# Designing a minibinder for ornithine carbamoyltransferase

Target, ornithine carbamoyltransferase: MQHFLTLLEWPKDELMRLIEEAVFLKREHQTGGNRPVLKGKSLGLIFQKPSLRTRVSFEMGMVHLGGYAFYLSPQEIGLGKRESIADVARVVSGYVDGVMARVFEHEHVEQLAKWSSVPIINGLSDYNHPCQAMADVLTIYEEFGKLAGLKVVYIGDSNNVTRSLLFSAAQFGFHLTIASPEGYEIDAESVKKATAAAGQDIATTTNDAVEAVTDADVVYTDTWTSMGQEEEAEKRRQIFPPFQVNQQLLAKAPSHAIVMHCLPAHRGEEITDEVADGPQSRLFPQAHNRLHAQKAILARLLR

Starting binder: MSEEQALRRYRRFYDYLLEMYRFVERKYKKAAREGNEEKAAFYKRFMNFYAEELREVREEMREKFGV

All structures and outcomes here come from computational prediction of the binding interface, not from measurement.

## 1. Position 19

E19F, in the binder's first helix, is predicted to improve binding greatly. Glutamate forms a salt bridge with target loop residue R35, whereas phenylalanine packs against both R35 and V37. Binder M20 also reaches R35, and binder R26 no longer sits near that like charge. Covering this loop seems worth more than pairing with its charge. F19 is carried forward.

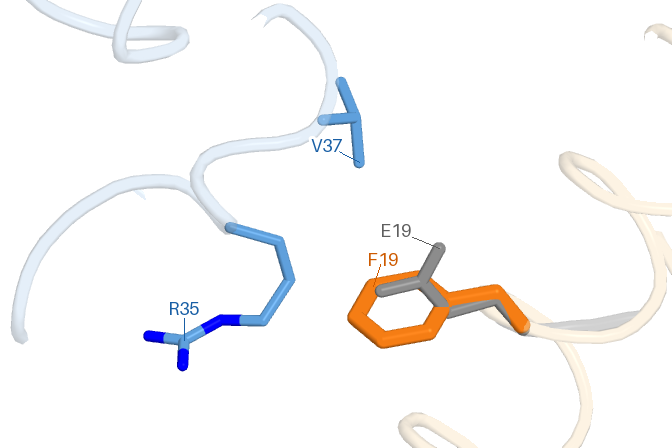
E19F beside target R35 and V37, with the old side chain gray, the new one orange and target residues blue. The close-ups each come from a single predicted structure, whose polar contacts are dashed; the text goes by what most predictions agree on, which may be fewer bonds.

## 2. Positions 1 and 46

With M1Q+F46Y, predicted affinity falls sharply from the best design so far. The binder's first residue loses its contact with target M1. In the second helix, Y46 keeps phenylalanine's packing against target E20, V23 and F24 and adds hydrogen bonding to E20. Burying a hydroxyl may be costly, but either substitution could be responsible.

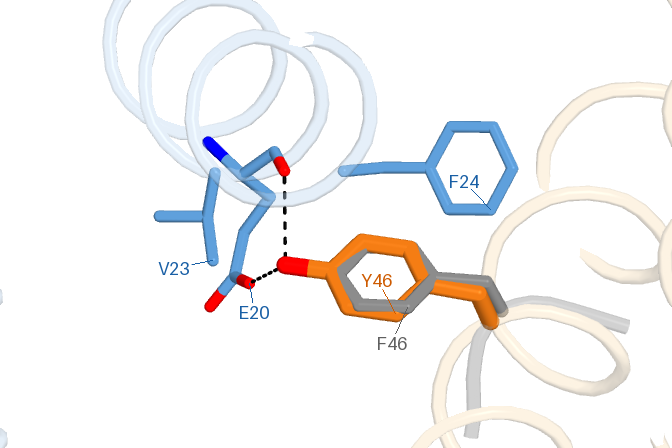
F46Y with target E20, V23 and F24.

## 3. Position 46

F46L comes out far behind in the prediction. The binder can no longer be placed reliably on the target. Leucine is still hydrophobic, so the patch formed by target E20, V23 and F24 probably needs the breadth of an aromatic ring.

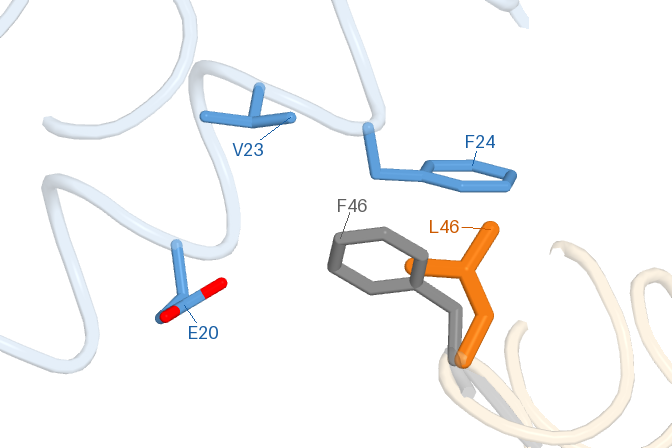
F46L, overlaid on the earlier pose, with target E20, V23 and F24.

## 4. Position 56

E56P leaves predicted binding about the same. Proline gives up the second helix's salt bridge from this position to target R17, but also removes a negative charge near target D13. These effects may cancel. E56 stays.

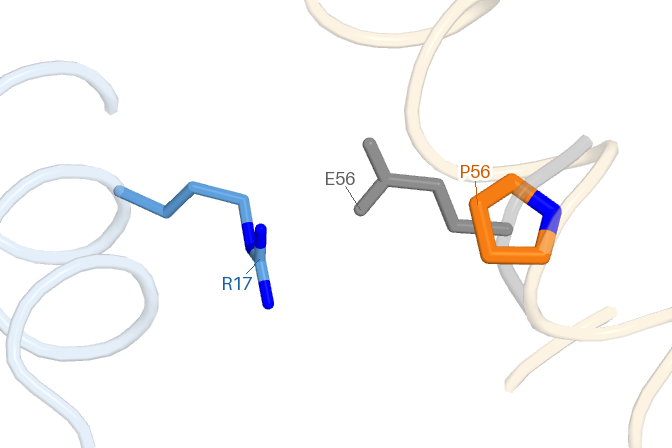
E56P with target R17.

## 5. Positions 12 and 13

The modelled interface improves with R12N+F13D. Position 12 only grazes target R303, before and after. Position 13 trades packing on target R300 for a salt bridge with R303. A less positive first helix plausibly suits these arginines, though the substitutions are not tested separately. Both are kept.

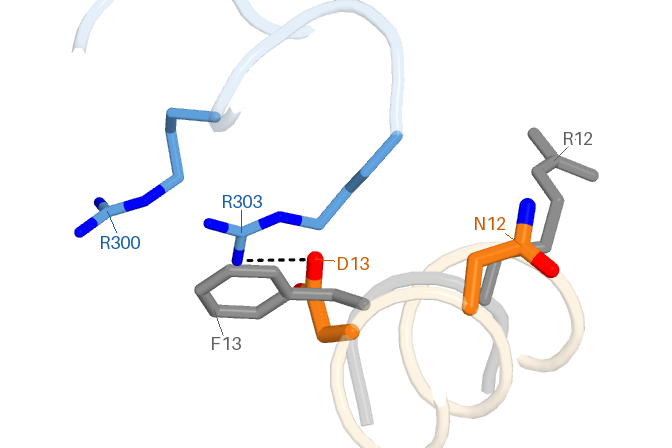
R12N+F13D with target R300 and R303.

## 6. Positions 9 and 38

R9P+E38R is predicted to impair binding severely. The pose shifts, neither new residue holds a steady contact, and the chains' M1 residues separate. Arginine at 38 replaces a salt bridge to target R27 with potential repulsion, while proline may disrupt the first helix where R9 brushed target M1 and Q2.

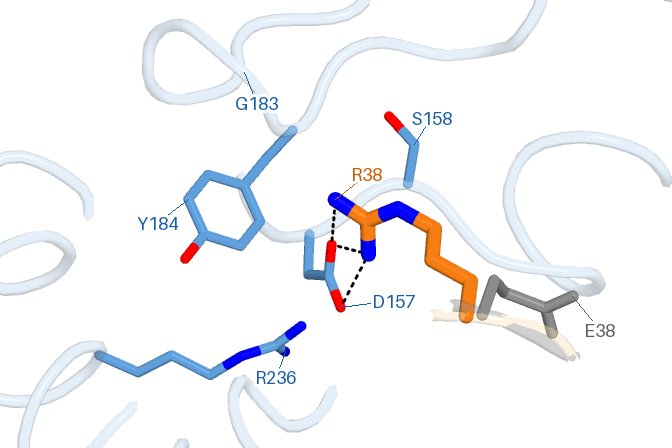
E38R, with the old binder overlaid on the new pose, and target D157, S158, G183, Y184 and R236.

## 7. Positions 20 and 45

Predicted affinity drops steeply with M20D+R45Y. Binder D20 forms salt bridges with target R35 and R303 but abandons methionine's packing on F24. Y45 hydrogen-bonds to target E20, yet lacks arginine's salt bridge there and its hydrogen bond to Y141. Binder D13 also loses its salt bridge, and Y16 its hydrogen bond to target E21. The new charge pairs apparently cannot repay these losses.

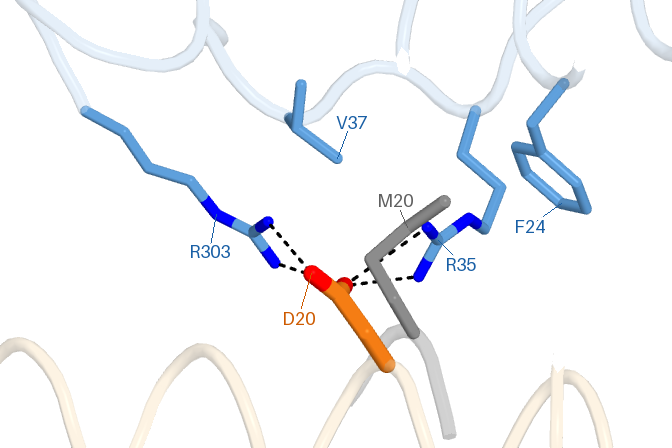
M20D with target F24, R35, V37 and R303.

## 8. Positions 12 and 19

N12L+F19S comes out behind in the prediction. L12 makes no lasting contact, and the M1 residues part. Serine hydrogen-bonds to target R35 but loses the ring's packing on R35 and V37. This fits the preference suggested by variant 1, although N12L may contribute.

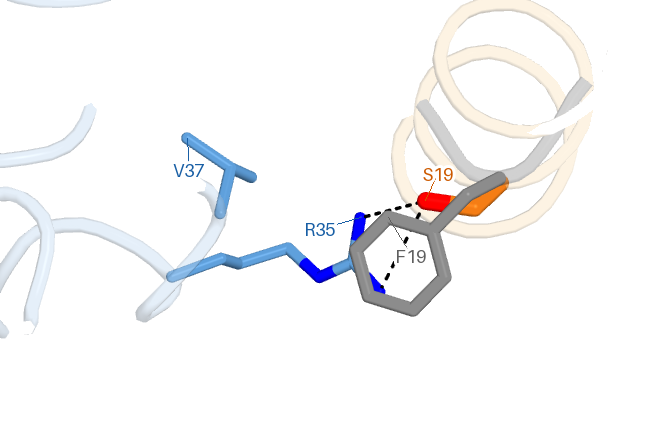
F19S with target R35 and V37.

## 9. Positions 9 and 39

The modelled interface deteriorates markedly with R9E+K39A. E9 loses arginine's faint contact with target M1 and Q2, position 39 still just brushes target R27, and binder M20 slips off target R35. These small changes do not readily explain so large a decline.

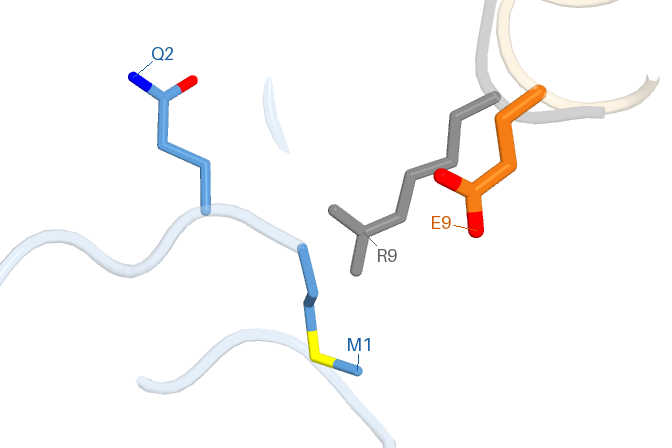
R9E with target M1 and Q2.

## 10. Positions 16 and 38

Y16D+E38D is predicted to weaken binding greatly, and no dependable pose emerges. Binder Y16 had hydrogen-bonded to target E21 while packing against E21, V37, A299 and R303. Aspartate cannot fill that space and would bring negative charge toward E21. This seems the likelier cause, though the shorter D38 may also struggle to reach target R27.

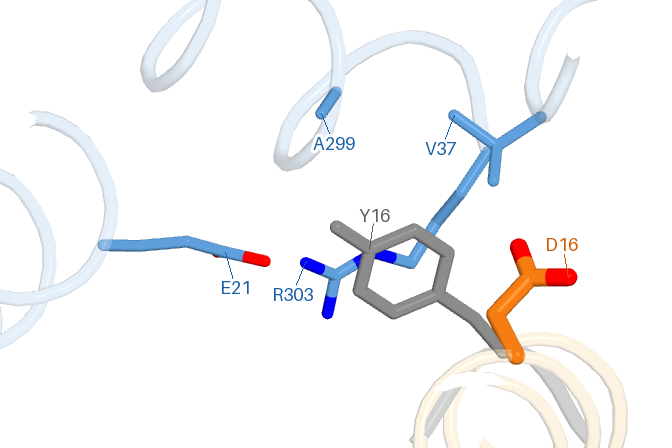
Y16D, overlaid on the earlier pose, with target E21, V37, A299 and R303.

## 11. Positions 20 and 39

Predicted affinity rises with M20Y+K39A. Like methionine, Y20 packs on target F24 and R35, but it also reaches L25, E28 and V37 and hydrogen-bonds to E28. Binder N12 gains a hydrogen bond to the backbone of target R303, and binder Y50 meets F24 as Y43 leaves it. Position 39 remains marginal, so tyrosine's wider coverage is the probable, though not isolated, cause. This becomes the best design so far.

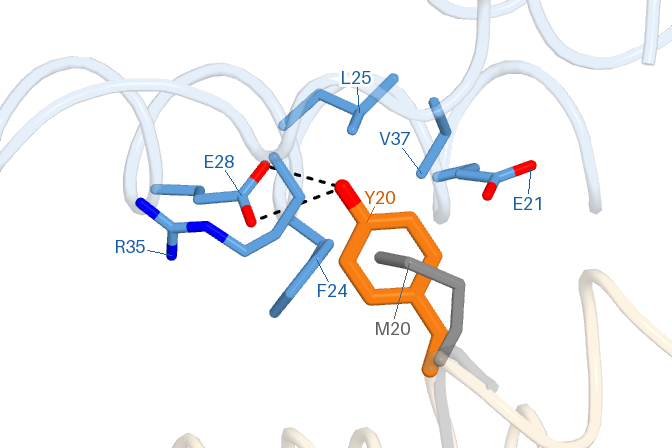
M20Y with target E21, F24, L25, E28, R35 and V37.

## 12. Positions 38 and 39

E38G+A39R is predicted to impair binding. The salt bridge to target R27 disappears, and neither new residue settles against the target. Glycine may also loosen the second helix, and R39 adds positive charge in the neighbourhood of R27.

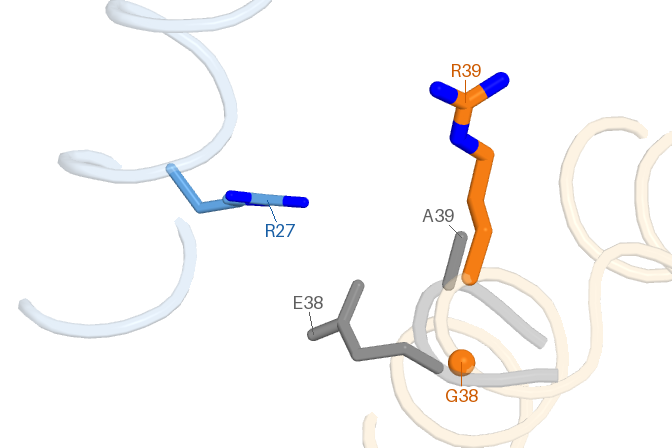
E38G+A39R with target R27.

## 13. Position 45

R45M falls far behind in the prediction. Methionine can reproduce neither the salt bridge to target E20 nor the hydrogen bond to Y141. The binder adopts another pose, with M45 against target V37 and R303, suggesting that arginine's polar contacts help fix its orientation.

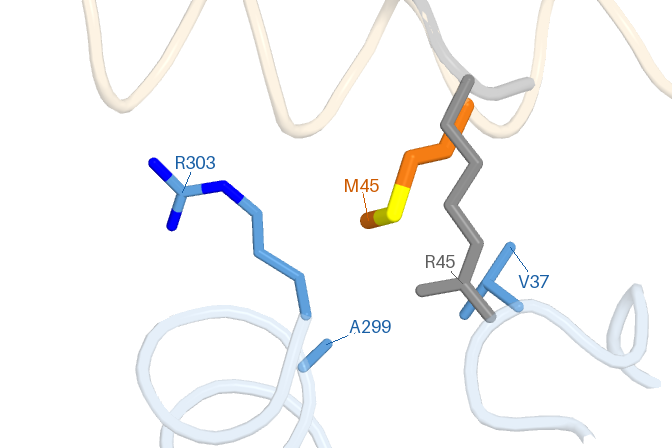
R45M, with the old binder overlaid on the new pose, and target V37, A299 and R303.

## 14. Positions 46 and 56

With F46V+E56T, the modelled interface deteriorates severely. The binder's placement becomes uncertain. Threonine cannot form a salt bridge with target R17, but variant 4 tolerated that loss. As in variant 3, the likelier problem is removing the ring from target E20, V23 and F24.

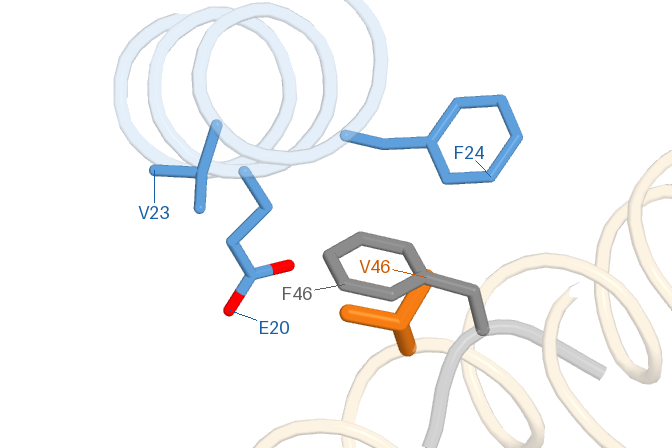
F46V with target E20, V23 and F24.

## 15. Positions 13 and 42

D13E+F42M brings a large fall in predicted affinity. E13 retains the salt bridge with target R303, but the pose changes, and M42 lies on target M16 rather than F24 and R27. Losing the ring is a plausible cause, though the longer acid at 13 may share the blame.

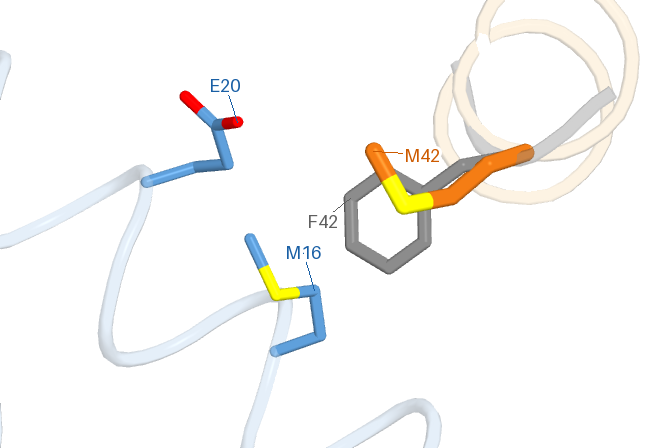
F42M, with the old binder overlaid on the new pose, and target M16 and E20.

## 16. Position 20

Y20K is predicted to impair binding strongly. Lysine still touches target F24 and gains a salt bridge with E21, but loses L25, E28, R35 and V37. Binder N12 loses its hydrogen bond, and Y16 leaves target A299. A slender, charged side chain seems a poor replacement for a ring in this partly hydrophobic site.

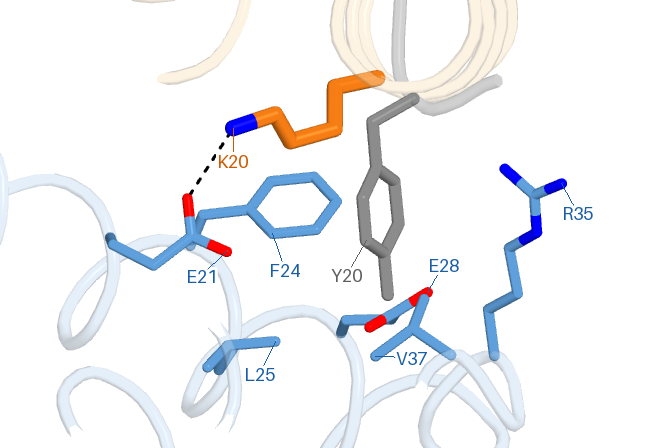
Y20K with target E21, F24, L25, E28, R35 and V37.

## What the target wants

The best design overall is variant 11, which carries R12N+F13D+E19F+M20Y+K39A and is predicted to bind far better than the starting binder.

Final binder: MSEEQALRRYRNDYDYLLFYYRFVERKYKKAAREGNEEAAAFYKRFMNFYAEELREVREEMREKFGV

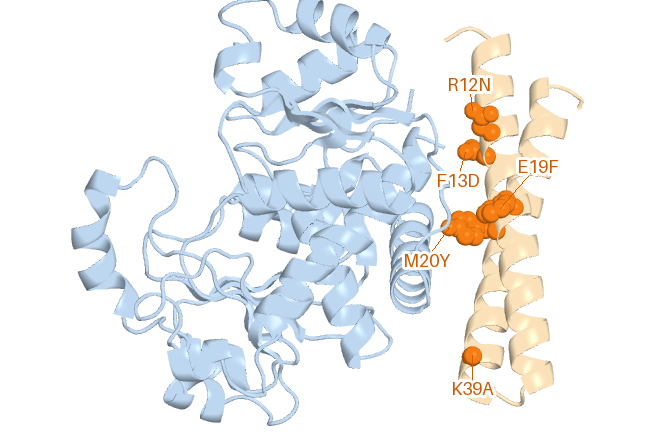
The final complex, with the target pale blue, the binder pale orange and side chains that differ from the start as orange spheres.

The predictions favor aromatic coverage of target F24 and its surroundings. From the first helix, binder F19 covers the R35 and V37 loop, while Y20 spans that loop and F24 and hydrogen-bonds to E28. Binder Y16 packs beside them and hydrogen-bonds to target E21. From the second helix, F46 and probably F42 need their rings against the F24 patch.

Around this core, the predictions favor arginine at binder position 45 for target E20 and Y141. With less certainty, they favor glutamate at 38 for target R27, and asparagine at 12 with aspartate at 13 for target R303. The salt bridge from binder E56 appears dispensable.

They argue against shrinking the core rings, removing R45, or trading broad packing at 19 and 20 for a salt bridge or hydrogen bond.